# Fitting a helical minibinder to a PilZ domain

The binder covers a patch of strands and neighbouring loops on a PilZ domain-containing protein from Oligoflexales. This surface mixes aromatic and aliphatic side chains with polar and charged ones, and the 94-residue minibinder lays its second and third helices across it. All structures and binding outcomes here are computed, and none has been measured.

Target sequence: MGAKEDKSPRNYFRLEYPNEVRPRIFIDKNSYPVINLCEGGVKFAIDPRKDDVEAERVHEAVIVFHNSDQTEVIGKVIRSEKDSVVLKLSEGVPLQQIMAEQRFLLNKYGTLRRPLEEK

Starting binder: MSIKEFYSKYKSEKAKRIYKGFEISINAAKYLFKNNPDKDEETVTKMLIKSFKRYVKKLRKYHKVSEEDMKKALKGGVKEFKKEIKKIEKELKQ

Structure prediction before any mutation:
């Protein structure tokens, strides 16, 4: 069973961010650095000792990008890892914004980046 | 009316989501102001208002709060935002 959205794989390609240009996602009274992002999903870093993003609850959030653009999203936690949380977005990031972010990363770094994990 | 006062007045889950969203937008706007010294208060306030309007539009299926109450919350939130910005400016000049 494929994805239920538009059935287009290109609408879900995922941008991996270097630390220095990570967008921030604002949820409730907190903000978190965005690790990766696509139209329908966002992964963000948390501090497991003090952060608790409630699973099975709909979260409203604002993502602020490097260029100060803002995107308002609505989603639900679908994965909680030790140091990160993944939201599936029912109201997500417009494709135009994803493509603008891709162009920004390519222009600044010359290539698209993998997740910032030890190599 | 402040965002907190409106929130306490309207205890429905949908009203909570509207005002939580505005509080989130205010926090994002303060972050933008602090991290973008070339942007003035007026510019960031316009971004806040634009973002909040988009947020409400996206929450439309959950929205039970009247247009008048949304306008009051926005006005109170902008007032609280300007107070916070003045405080930050004063702290930076010490």
């Amino acid at each position: 069973m494929g994805a239920k959205e538009d059935k287009s794989p290109r609408n879900y390609f995922r941008l991996e961010y270097p630390n220095e240009v990570r967008p921030r996602i604002f949820i409730d009274k907190n903000s978190y650095p965005v690790i990766n992002l696509c139209e329908g999903g966002v992964k963000f870093a948390i501090d497991p000792r003090k952060d608790d993003v409630e699973a099975e609850r709909v979260h409203e959030a604002v993502i602020v990008f490097h260029n100060s653009d803002q995107t308002e999203v609505i989603g639900k936690v679908i994965r909680s890892e030790k140091d990160s949380v993944v939201l599936k977005l029912s109201e997500g990031v417009p494709l135009q914004q994803i493509m603008a972010e891709q162009r920004f990363l390519l222009n600044k770094y010359g290539t698209l980046r993998r997740p910032l994990e030890e190599k | 009316m402040s965002i907190k006062e409106f929130y306490s007045k309207y205890k429905s889950e949908k009203a909570k989501r509207i005002y939580k969203g505005f509080e989130i937008s205010i926090n994002a706007a303060k972050y933008l102001f602090k991290n973008n010294p070339d942007k003035d208060e007026e510019t960031v306030t316009k971004m806040l208002i634009k973002s909040f309007k988009r947020y409400v539009k996206k929450l439309r299926k959950y929205h039970k709060v009247s247009e008048e109450d949304m306008k009051k919350a926005l006005k109170g939130g902008v007032k609280e935002f300007k107070k916070e910005i003045k405080k930050i400016e004063k702290e930076l000049k010490q």

Each mutant is made from the best design so far and compared with it. Mutations always refer to the binder.

## Helix 3 and the end of helix 2

Y55K+K58N is predicted to bind more weakly than the starting design. Binder Tyr55 rests against target Glu60 and Glu72, while Lys58 hydrogen-bonds to the backbone of Glu72. The new Lys55 forms a salt bridge with Glu72 but leaves Glu60, and Asn58 makes no steady contact. The binder also shifts, so neither mutation can be blamed alone.

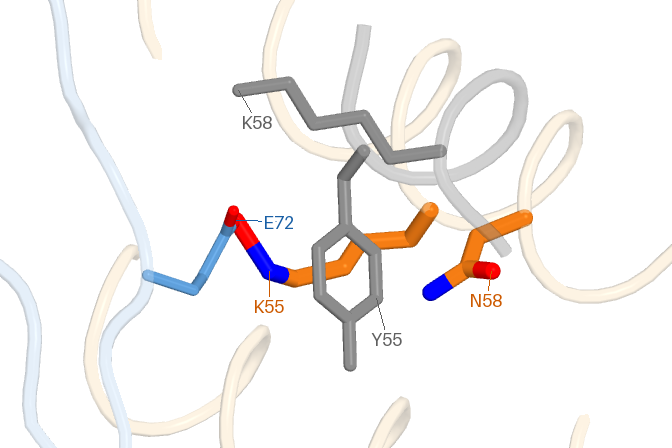
Y55K+K58N near target Glu72, with the old binder laid onto the new pose; old side chains are gray, new ones orange and target residues blue. Dashes in these pictures mark polar contacts in a single prediction; some don't hold up in repeat predictions, and the text doesn't count them.

L32F+M47L comes out far behind in the prediction. Binder Leu32 fits against target Val64, Ser68 and Gln70, whereas phenylalanine only grazes the last two. Leu47 also gives up methionine's contact with target Ser68. Both residues remain hydrophobic, which suggests that shape matters in this corner.

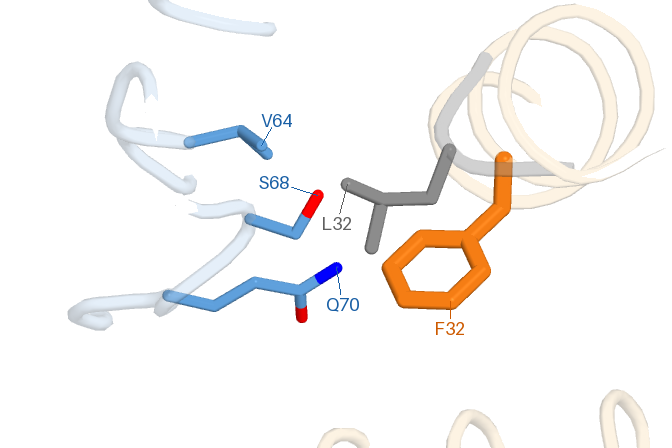
L32F beside target Val64, Ser68 and Gln70.

L32P is also predicted to bind more weakly. Of leucine's target partners, proline keeps only Ser68. Its short reach probably costs packing, and its lack of a backbone amide hydrogen may strain the helix.

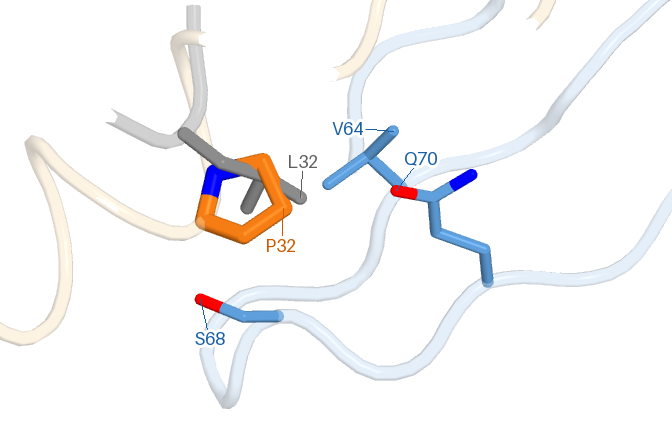
L32P beside target Val64, Ser68 and Gln70.

## Around target Glu60 and Phe26

With R17N, the design comes out behind in the prediction. Asparagine still touches target Glu60, but being neutral it cannot keep arginine's salt bridge. That loss, with nothing to replace it, is a plausible cause.

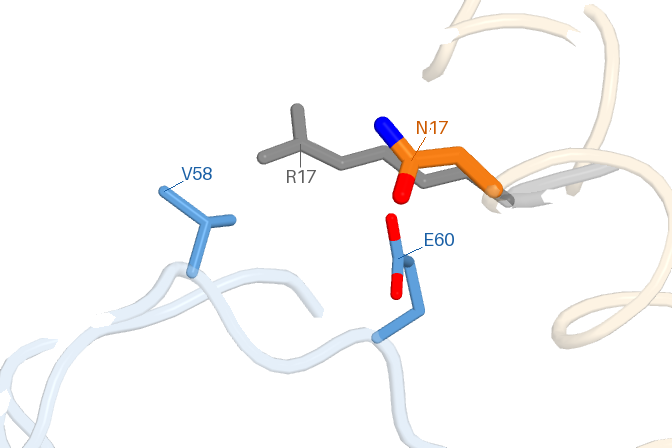
R17N near target Val58 and Glu60.

R17S+N27Y+K58L is predicted to bind more weakly. Binder Ser17 trades the salt bridge for a hydrogen bond to target Glu60. Tyr27 settles against target Phe26 and Lys29, which asparagine hardly reached, and hydrogen-bonds to the Lys29 backbone. Leu58, however, loses hold of the target, and binder Leu32 and Ser51 shed contacts. The losses apparently outweigh the gains.

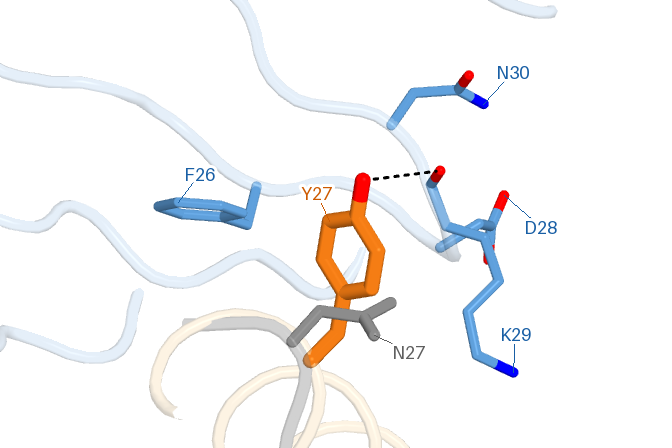
N27Y beside target Phe26, Asp28, Lys29 and Asn30.

R17M+L32I+H63Y is predicted to bind more tightly and becomes the best design so far. Binder Met17 has no steady contact, while Ile32 keeps all of leucine's partners. Tyr63 reaches further than histidine and hydrogen-bonds to target Glu60, and binder Tyr62 now meets target Val58. No mutation can take sole credit, but the Arg17 salt bridge seems dispensable in this setting, perhaps because Glu60 has a new partner.

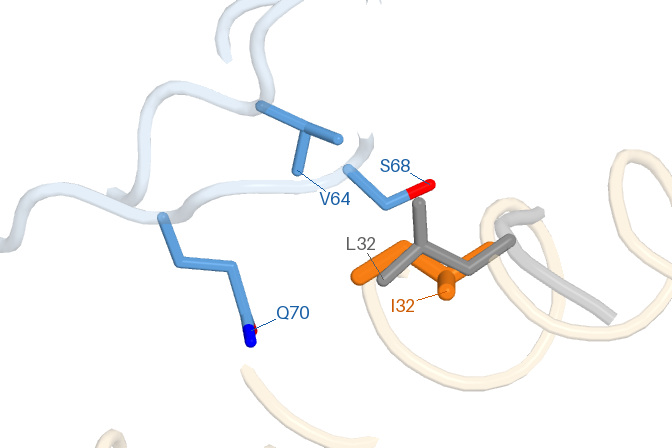
L32I beside target Val64, Ser68 and Gln70.

Y31I comes out far behind in the prediction. Binder Tyr31 spans target Arg24, Phe26 and Val64, while isoleucine reaches only Phe26. A broad aromatic ring can lie against both arginine and hydrophobic groups, which probably explains why a compact aliphatic side chain is a poor substitute.

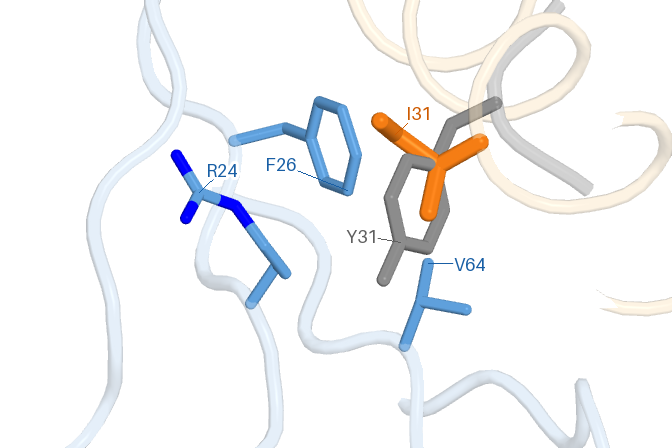
Y31I beside target Arg24, Phe26 and Val64.

## Helix 3 and the loop beyond it

K58H is predicted to bind much more weakly. Histidine touches target Ile74 and Glu91, but abandons Glu72 and the hydrogen bond to its backbone. Lysine's long, flexible chain and charged tip seem to supply something that these new contacts cannot.

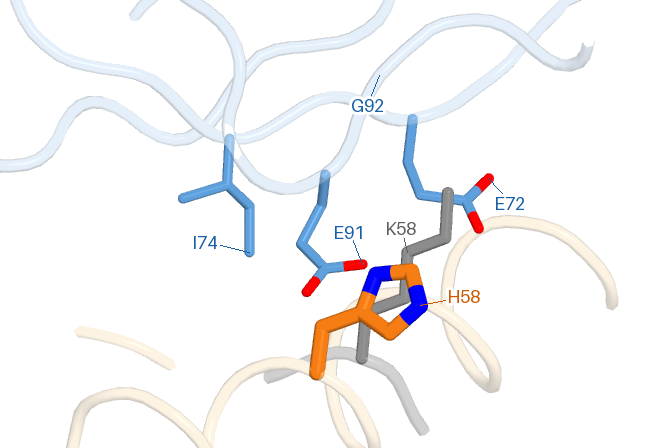
K58H among target Glu72, Ile74, Glu91 and Gly92.

V65I comes out ahead in the prediction and is carried forward. Neither side chain at this binder loop position makes steady contact with the target. Binder Lys58 regains a contact with target Glu91, so the effect may be indirect, but the contacts offer no firm explanation.

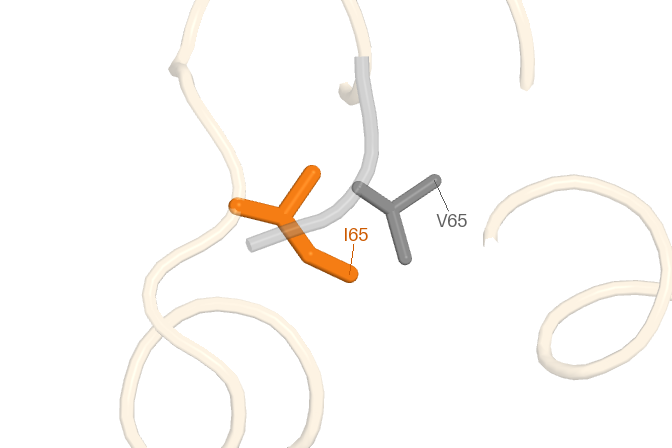
V65I, with no target residue close enough to be drawn.

For L59Y, the prediction is weaker binding. Tyrosine keeps leucine's contact with target Glu60 and adds Ile74. Elsewhere, binder Lys20 loses a salt bridge to Glu60, and binder Lys39 loses a hydrogen bond to the backbone of target Asn67. The larger ring may disturb how the helices sit.

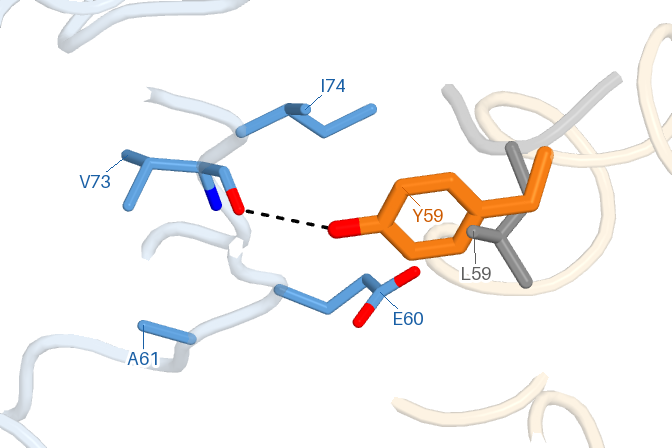
L59Y near target Glu60, Ala61, Val73 and Ile74.

N27Y+Y62N comes out behind in the prediction. Binder Tyr27 again adds contact with target Lys29. Binder Tyr62, though, had covered target Val58, Ile74, Ser90 and Glu91, and asparagine merely brushes Ile74 and Glu91. Losing that broad cover is the likelier cause, although the mutations are not tested separately.

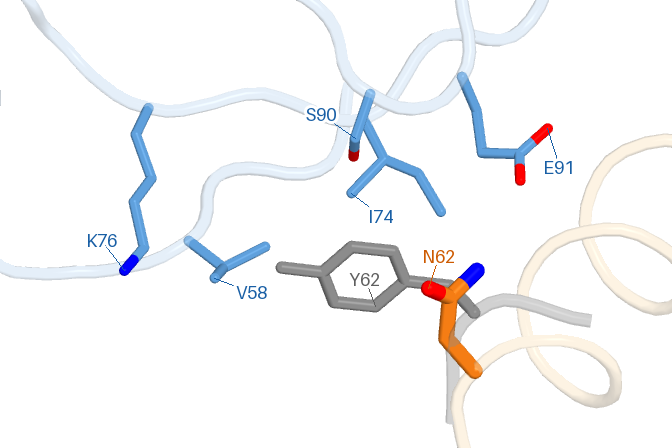
Y62N near target Val58, Ile74, Lys76, Ser90 and Glu91.

## The strands around target Val62 and Glu72

Y55H comes out about level in the prediction and is not kept. Histidine stays against target Glu72 and exchanges Glu60 for Val62. A smaller ring appears adequate here, so tyrosine's hydroxyl is probably not essential.

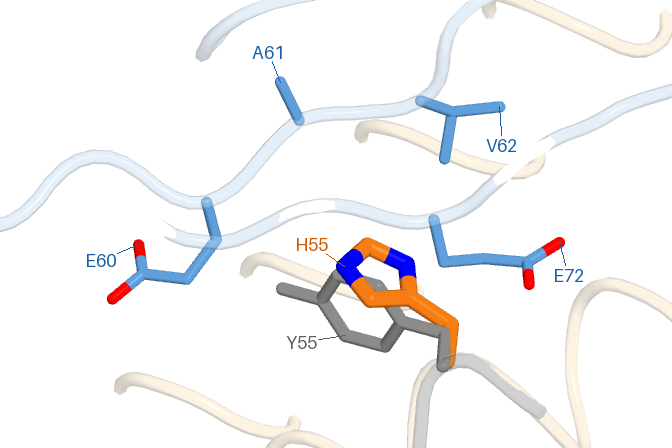
Y55H beside target Glu60, Ala61, Val62 and Glu72.

K58G is predicted to bind far more weakly. In the best design so far, Lys58 hydrogen-bonds to the backbones of target Glu72 and Gly92 and lies against Glu91. Without it, the binder cannot be placed reliably at all. Glycine removes the side chain and tends to loosen helices, and either effect could contribute.

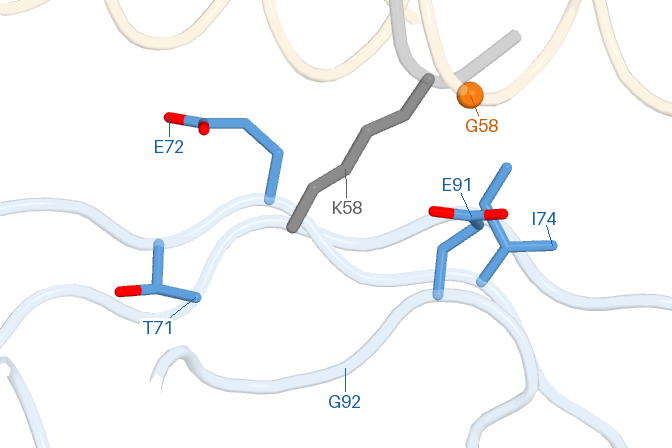
K58G laid onto the earlier design's pose, near target Thr71, Glu72, Ile74, Glu91 and Gly92.

Y55R comes out behind in the prediction. A positive charge might seem suited to the nearby target glutamates, yet arginine only rests against Glu72, forming no salt bridge and leaving Glu60. Binder Lys20 also loses its bridge to Glu60. The site seems to prefer a ring to a flexible charged chain.

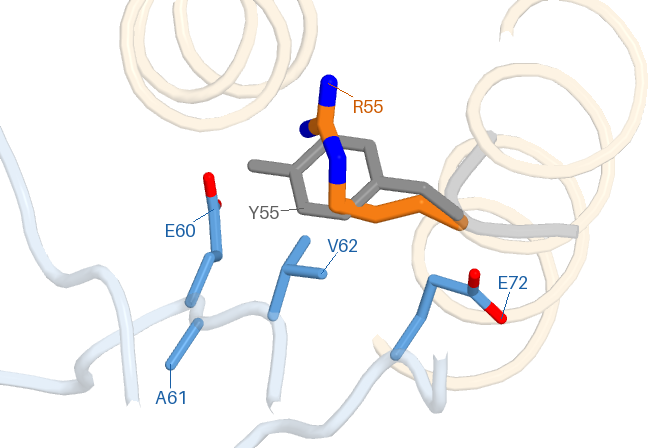
Y55R beside target Glu60, Ala61, Val62 and Glu72.

Y31R+K58I is predicted to bind much more weakly. Binder Arg31 loses target Val64 and brings its positive charge close to target Arg24. Ile58 touches target Glu72, Ile74 and Glu91, but its side chain cannot hydrogen-bond to their backbone. Both changes are plausible liabilities, given the earlier single mutants at these positions.

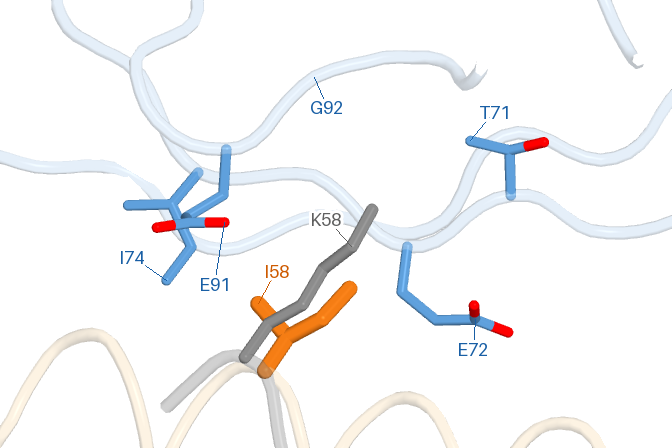
K58I among target Thr71, Glu72, Ile74, Glu91 and Gly92.

S51T+Y55R falls far behind in the prediction. Binder Arg55 now forms a salt bridge with target Glu60, while binder Lys20 loses its own. Thr51 still touches target Gln70 but lacks serine's hydrogen bonds to Gln70 and Glu72. The drop is larger than for Y55R alone, suggesting that threonine's extra methyl keeps its hydroxyl from a useful position.

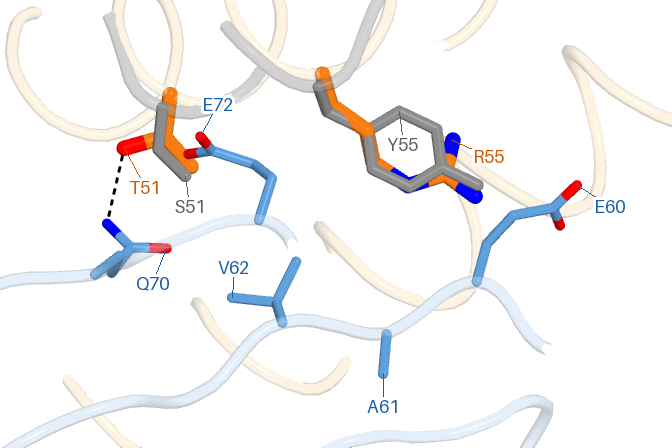
S51T+Y55R near target Glu60, Ala61, Val62, Gln70 and Glu72.

N27H+Y55F is predicted to bind more tightly and becomes the best design so far. Binder His27 keeps target Phe26 and adds Lys29. Phe55 retains target Glu60 and Glu72 and gains Ala61 and Val62, perhaps because the ring sits closer without its hydroxyl. Either mutation, or both, could account for the gain.

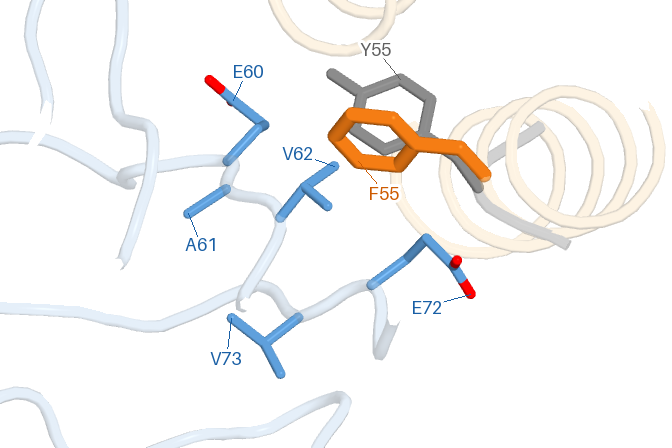
Y55F beside target Glu60, Ala61, Val62, Glu72 and Val73.

A28V leaves predicted binding about the same and is not carried forward. Valine keeps alanine's contacts with target Phe26 and Val62 and adds Val64 and Gln70, while binder Ile24 loses target Ala61. There seems to be room for a slightly larger side chain, but no clear reward.

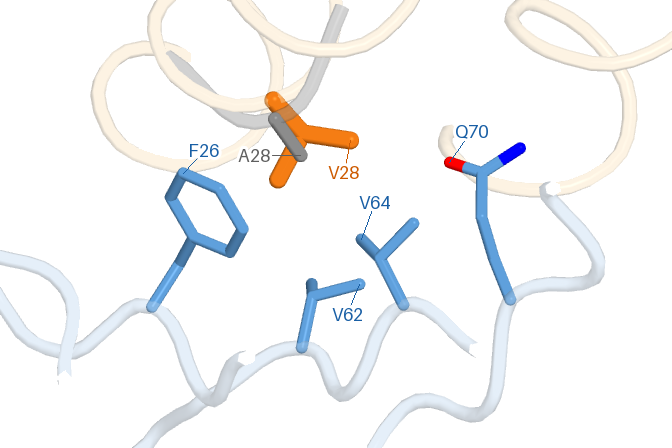
A28V beside target Phe26, Val62, Val64 and Gln70.

## The whole interface

The best design overall carries R17M+N27H+L32I+Y55F+H63Y+V65I. It comes out far ahead of the starting design in the prediction, with a confidently modelled interface.

Final binder: MSIKEFYSKYKSEKAKMIYKGFEISIHAAKYIFKNNPDKDEETVTKMLIKSFKRFVKKLRKYYKISEEDMKKALKGGVKEFKKEIKKIEKELKQ

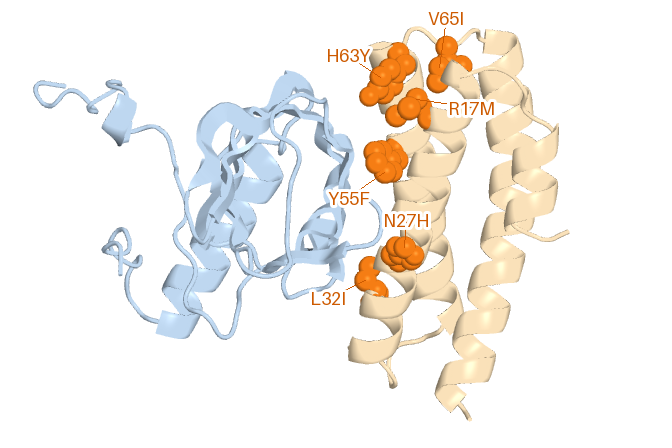
The final complex, with the target in pale blue, the binder in pale orange and side chains that differ from the start as orange spheres.

On binder helix 2, the predictions favor hydrophobic cover for target Phe26, Val62 and Val64. Ile24 and a small residue at 28 provide part of it, alongside tyrosine at 31 and leucine or isoleucine at 32.

On helix 3, they favor lysine at 58, which reaches the backbone of target Glu72, and serine at 51, which hydrogen-bonds to target Gln70 and Glu72. Position 55 suits a ring, phenylalanine in the final design, and leucine is preferred to tyrosine at 59. Tyr62 against target Val58 and Ile74, and Tyr63 bonded to target Glu60, also belong to the favored design, though neither is tested alone.

The predictions argue against replacing Lys58 or Tyr31, putting proline at 32, or placing a long positive side chain at 55 just because glutamates lie nearby. Added contacts are no guarantee of gain, especially when existing hydrogen bonds or salt bridges are lost along the way.